Editing a minibinder against a PadR family transcriptional regulator

The target was a PadR family transcriptional regulator from the Terrabacteria group.

Target sequence: MSSSGRHYEVGQPKRFLQPCLLLLIAESPAHGYDLLERLAEFGFERDPGGLYRALRAMESDGLVRSEWQISSVGPGRRNYELTGRGHEQLQAWAEGLMESRHVVEAYIQRYTAVEKHLQAAEHQRTGR

Starting binder: PPSREEILMRQYRAAWAEVDELEAEIAEARESGDADPEEEAARQRRINILFHQIYRLSYLLGQL

A model of the two together, with the target as the first chain:
């Protein structure tokens, strides 16, 4: 059997990490540990290397800034906030994703029709 | 004597400092035209290890 109920990791392109981080940081400034747990809601695997690399690139690009959080309860950690440019980039991503929604919907609808045709043809060939 | 918090914070800041240094070395090598892919890959692997350490240290600091 050449197929075993395939499940591709489509829908999470590598470039989706940054827009998700922008969104999560916009919801609430956070440190990296917290962000990694919240990324799981988007289906990302826990990858500290990938997380911090993305945050470093975003900081270098002026989309976020970080500072050492001082806490009255416990030790401070490096906390991230969006800059003005970060908010602008978040908006641009949201607008682009909204435009792409129609393409995704059309693709799924057309594939579903193709899948039904292939199944009907296979059923007639096998008599099953 | 330093507290557990002070020890962990020192390690956390030191890990970030080493990341900064390695990134600066990579950038300098690229700009000078002396970039060696094997040396850059080694630095990137070290940075990845440091990011994992930073993540773990951040967790431990949160438990205090």

Every structure and outcome here came from a prediction model, and none was measured in a laboratory.

Trial 1. E23M and F51M together were predicted to destabilize the complex greatly. In the starting binder, Glu23 had formed a salt bridge with the target's Arg56, while Phe51 lay against the target's Gly49, Tyr52, Arg53 and Arg56. The edits removed both a charge and a ring, and the variant could not be placed reliably.

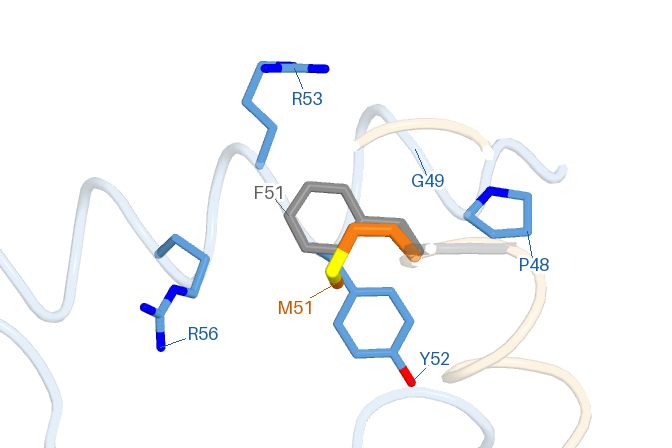
F51M, superimposed on the earlier pose near target Gly49, Tyr52, Arg53 and Arg56, with the old side chain gray, the new one orange and target residues blue. These views use one predicted model apiece and draw its polar contacts as dashes; the text goes by what most predictions agree on, which may be fewer bonds.

Trial 2. E5W, R13W and L64W scored far below the running best, still the starting design. The binder's Glu5 and Leu64 had rested on the target's loop residue Pro75, and its Arg13 on the target's Trp68. The bulky tryptophans may have crowded these surfaces, but no dependable pose emerged to show it.

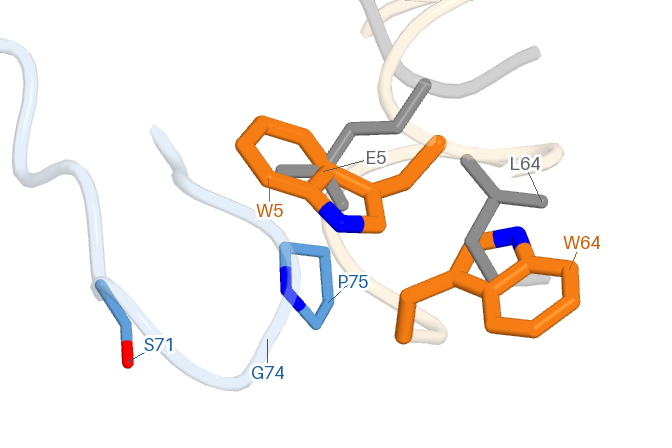
E5W and L64W near target Ser71, Gly74 and Pro75.

Trial 3. V19D, H52E and L61F were computed to be very unfavorable. The binder's Val19 had only grazed target Arg56, His52 had leaned on target Pro48, and Leu61 on target Pro75 and Arg77. A carboxylate might suit the nonpolar proline ring poorly, though the uncertain pose left the cause open.

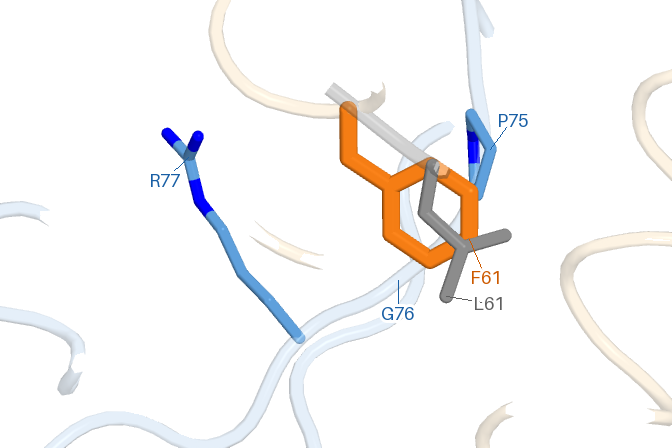
L61F beside target Pro75, Gly76 and Arg77.

Trial 4. With W16Y and L61Y, the design scored below the running best. Trp16, on the binder's first helix, had spanned the target's Tyr52, Arg56, Trp68 and Arg78. The smaller tyrosine kept Trp68 and Arg78 and hydrogen-bonded to target Tyr80, but no longer reached the others. Binder Tyr61 retained leucine's partners, and Ser58 gained contact with target Tyr33. Lost coverage at position 16 was a plausible cause, but it was not tested alone.

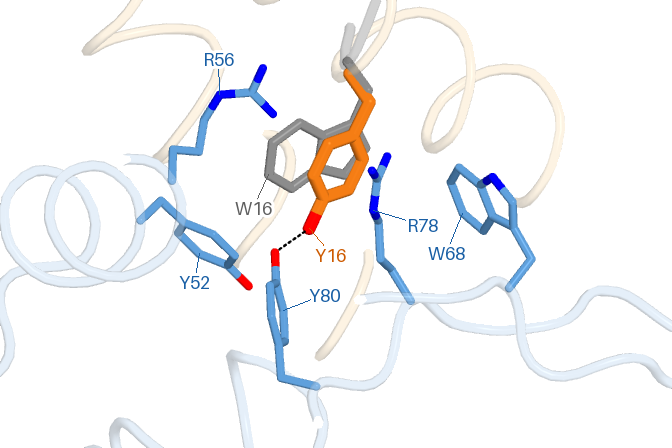
W16Y among target Tyr52, Arg56, Trp68, Arg78 and Tyr80.

Trial 5. F51L and L64Y were predicted to destabilize the complex severely. Leucine kept binder position 51 hydrophobic but lacked the flat face that phenylalanine had offered target Tyr52 and its neighbors. Tyrosine enlarged the binder's last residue, near target Pro75. The model found no convincing arrangement.

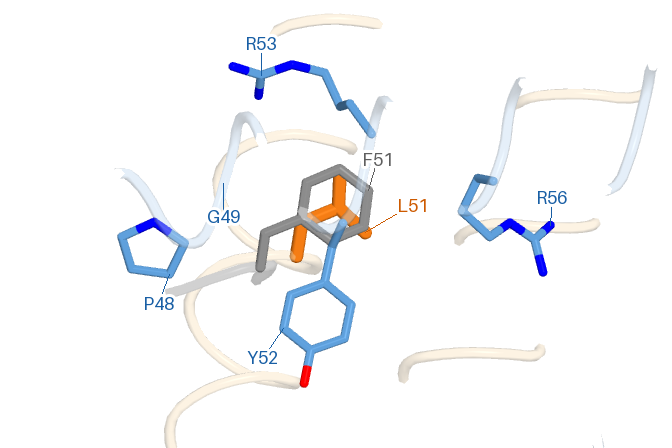
F51L near target Gly49, Tyr52, Arg53 and Arg56.

Trial 6. Y55W, G62W and L64I scored far below the running best. Tyr55, on the binder's second helix, had nestled among target Tyr33, Leu36, Pro48 and Tyr52. Binder Gly62 had just brushed target Arg77, and Leu64 had met target Pro75. Either tryptophan might have been too large, but the placement was too doubtful to tell.

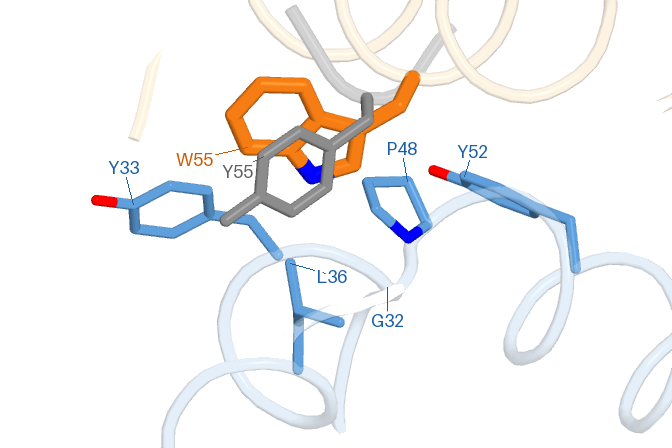
Y55W among target Tyr33, Leu36, Pro48 and Tyr52.

Trial 7. S58I with L61F was computed to be strongly unfavorable. The binder's Ser58 had made a backbone hydrogen bond with target Arg77, which Leu61 also touched. Both edits added hydrophobic bulk beside that charged loop residue, and no trustworthy pose resulted.

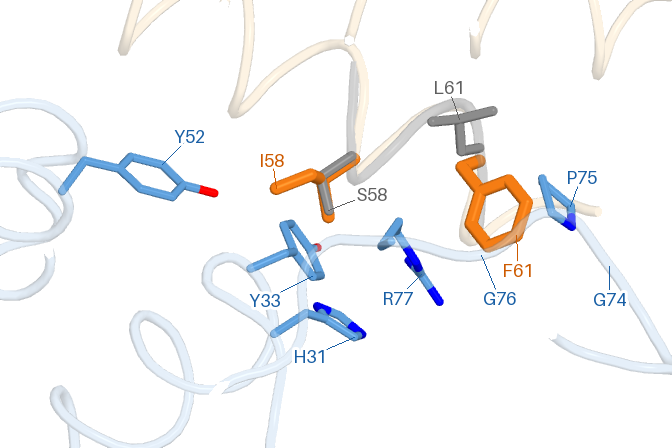
S58I and L61F, superimposed on the earlier pose near target His31, Tyr33, Pro75 and Arg77.

Trial 8. F51R, on its own, was predicted to destabilize the complex greatly. It replaced the binder's ring with a positive charge facing the target's Arg53 and Arg56. Lost packing and charge repulsion were both likely explanations, although the model could not settle on a complex.

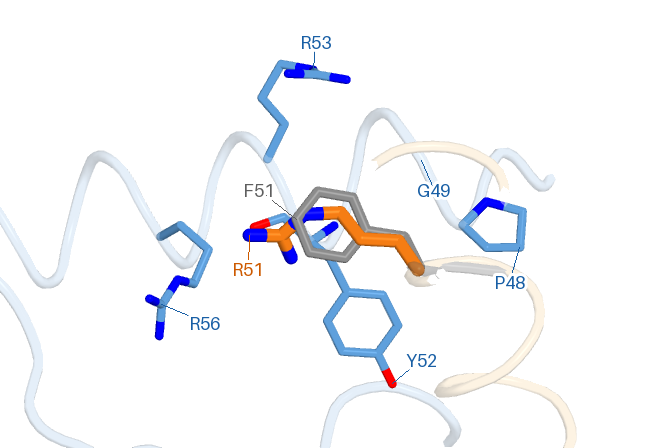
F51R, superimposed on the earlier pose near target Tyr52, Arg53 and Arg56.

Trial 9. The combination of D20N, F51Y and Y55R scored far below the running best. Asparagine removed the charge behind binder Asp20's salt bridge with target Arg56. The other edits added a hydroxyl to the binder's ring at 51 and put a charge where Tyr55 had met target Leu36 and Pro48. No credible pose was available to separate their effects.

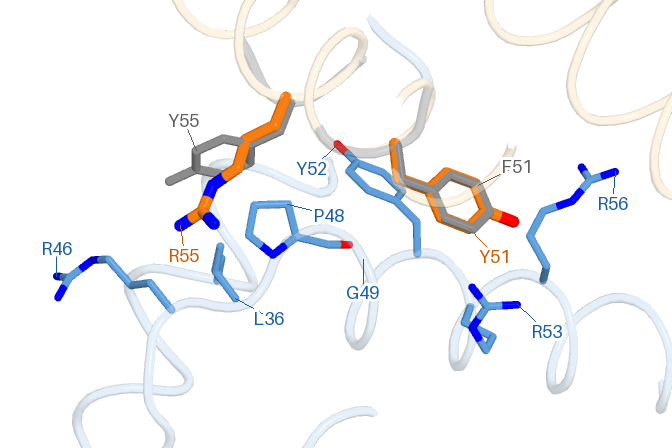
Y55R and F51Y, superimposed on the earlier pose near target Leu36, Pro48, Tyr52 and Arg53.

Trial 10. Y12E, E23K and N48F were computed to be highly unfavorable, leaving the binder's position uncertain. Its Tyr12 had lain against target Trp68 and Arg78 and hydrogen-bonded to the latter's backbone. Glutamate discarded that ring, lysine reversed the charge facing target Arg56, and phenylalanine enlarged a residue that had only skimmed target Gly49 and Arg53.

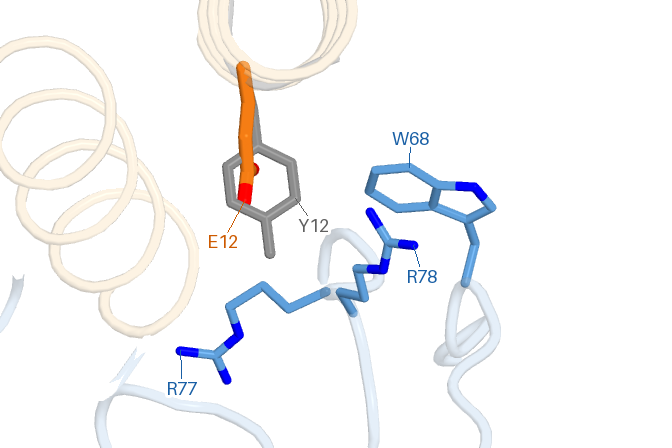
Y12E, superimposed on the earlier pose near target Trp68, Arg77 and Arg78.

Trial 11. L61F alone scored below the running best. The binder's new ring kept target Pro75 but lost Arg77, and binder Glu5 slipped off Pro75. Leucine apparently fitted this loop better. The setback was milder than in trials 3 and 7, suggesting that the accompanying edits there had added to the cost.

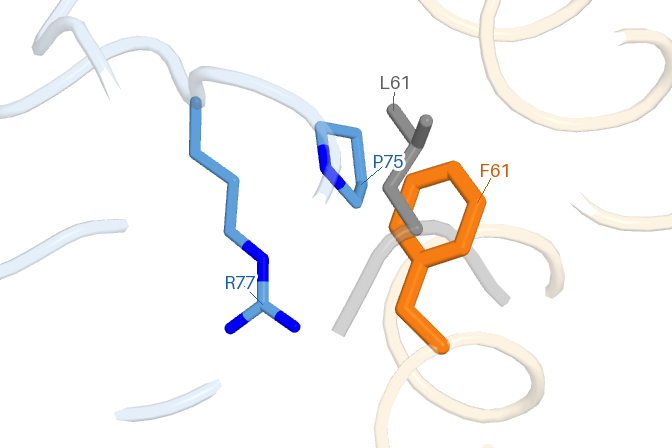
L61F beside target Pro75 and Arg77.

Trial 12. E23I and G62S were predicted to destabilize the complex sharply. Isoleucine removed the binder's salt bridge to target Arg56, and serine added a side chain near target Arg77. Branching close to the helix backbone or crowding at 62 might have mattered, but there was no reliable structure to inspect.

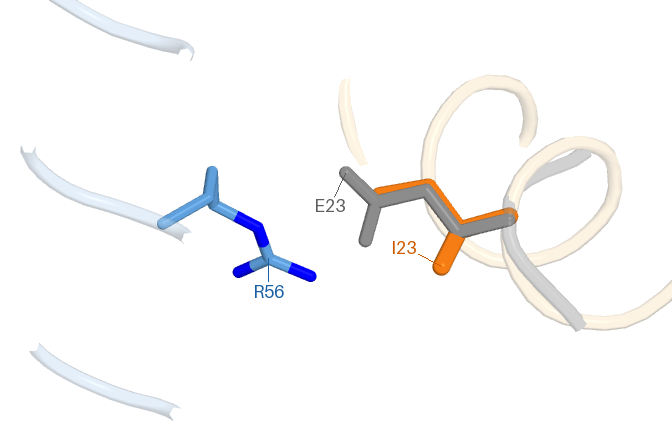
E23I, superimposed on the earlier pose near target Arg56.

Trial 13. Y12F, F51W and Y55A scored far below the running best. The binder lost the hydroxyl near target Arg78, gained a larger ring beside target Tyr52, and gave up the ring that had covered target Leu36 and Pro48. With no secure pose, the blame could not be divided.

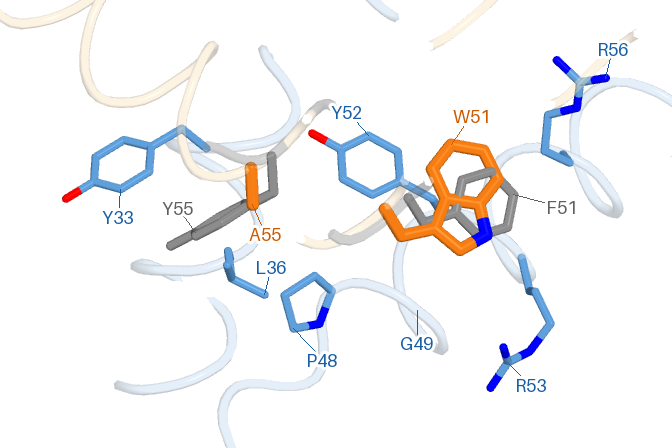
F51W and Y55A near target Tyr33, Leu36, Pro48, Tyr52 and Arg56.

Trial 14. M9G was predicted to stabilize the complex, and it became the running best. The binder's Met9 had pressed against target Pro75. Glycine hardly reached it, while binder Glu5 gained contact with target Gly74. Glycine usually makes a helix less stable, but here removing the side chain may have given the target's loop room to settle.

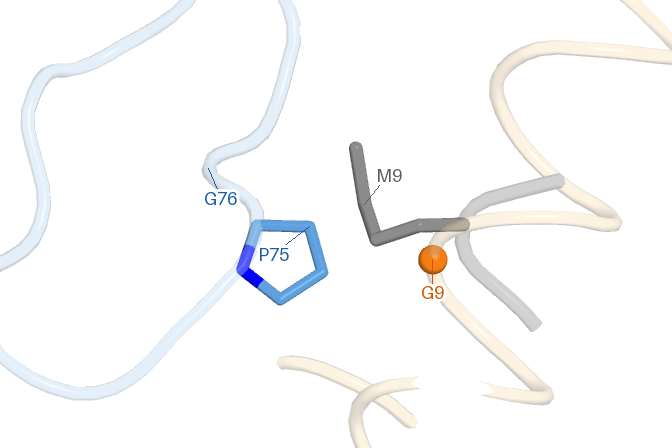
M9G beside target Pro75 and Gly76.

Trial 15. E5L, E23M and S58D scored above the running best and were carried forward together. Binder Leu5 kept glutamate's contacts with target Gly74 and Pro75. Met23 traded the salt bridge for packing against target Arg56, which binder Trp16 no longer touched. At binder position 58, serine had by now been hydrogen-bonded to target His31. Aspartate gave that up, kept the backbone bond with target Arg77 and added a salt bridge to it. It also lay against target Tyr33 and hydrogen-bonded to the backbone of Gly32 and Tyr33.

A carboxylate suits exposed backbone amides next to an arginine, so S58D was a plausible contributor, though never isolated. The tolerance of Met23 here also cast suspicion on F51M in trial 1.

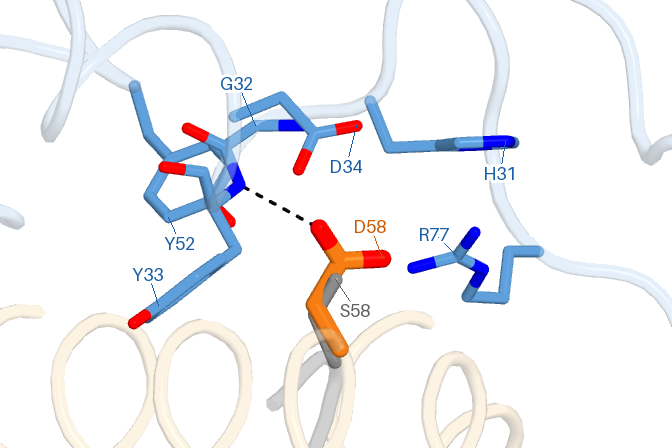
S58D among target His31, Gly32, Tyr33 and Arg77.

Trial 16. R13I was computed to be unfavorable relative to the running best. The binder's Arg13 had lain against target Trp68. With isoleucine the binder adopted a different pose, in which this residue only brushed target Glu105 and Ile108. Arginine's long side chain may have helped hold the original arrangement.

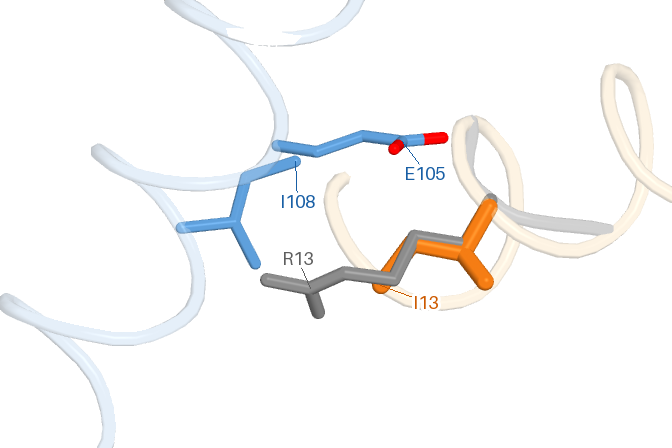
R13I near target Glu105 and Ile108, with the earlier binder superimposed on the new pose.

Trial 17. L5E and Y59F were predicted to stabilize the complex, and both were kept. Where binder Leu5 had touched target Gly74 and Pro75, the restored glutamate hydrogen-bonded to target Ser71 and met Val73. Binder Phe59 stayed against target Tyr33, so the hydroxyl appeared dispensable. Either edit could have supplied the gain.

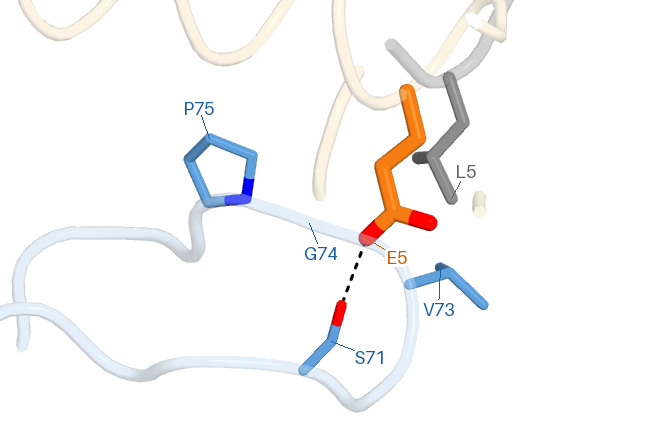
L5E near target Ser71, Val73, Gly74 and Pro75.

The design from trial 17 was the best overall. Carrying M9G, E23M, S58D and Y59F, it scored far above the start and had a confidently predicted interface.

Final binder: PPSREEILGRQYRAAWAEVDELMAEIAEARESGDADPEEEAARQRRINILFHQIYRLDFLLGQL

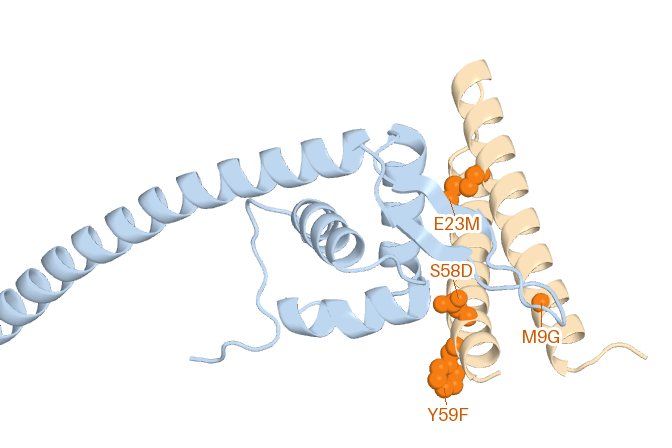
The whole final complex, with the target pale blue, the binder pale orange and side chains that differ from the start as orange spheres.

For this target, the predictions favored an aromatic core on the binder: Phe51 against the target helix bearing Tyr52, Tyr55 over target Tyr33, Leu36 and Pro48, and Tyr12 and Trp16 against target Trp68 and Arg78. Every variant that replaced one of these scored lower, although only position 51 was changed alone.

Around that core, the best design paired binder Asp20 with target Arg56 and Asp58 with target Arg77, while binder Gln44 and Asn48 hydrogen-bonded to target Arg53. Binder position 23 accepted methionine, and 59 accepted phenylalanine. The predictions preferred arginine to isoleucine at 13, glycine to methionine at 9, and leucine to phenylalanine at 61. They argued against a positive charge at 51 and, more tentatively, against added bulk beside the target's Pro75 loop.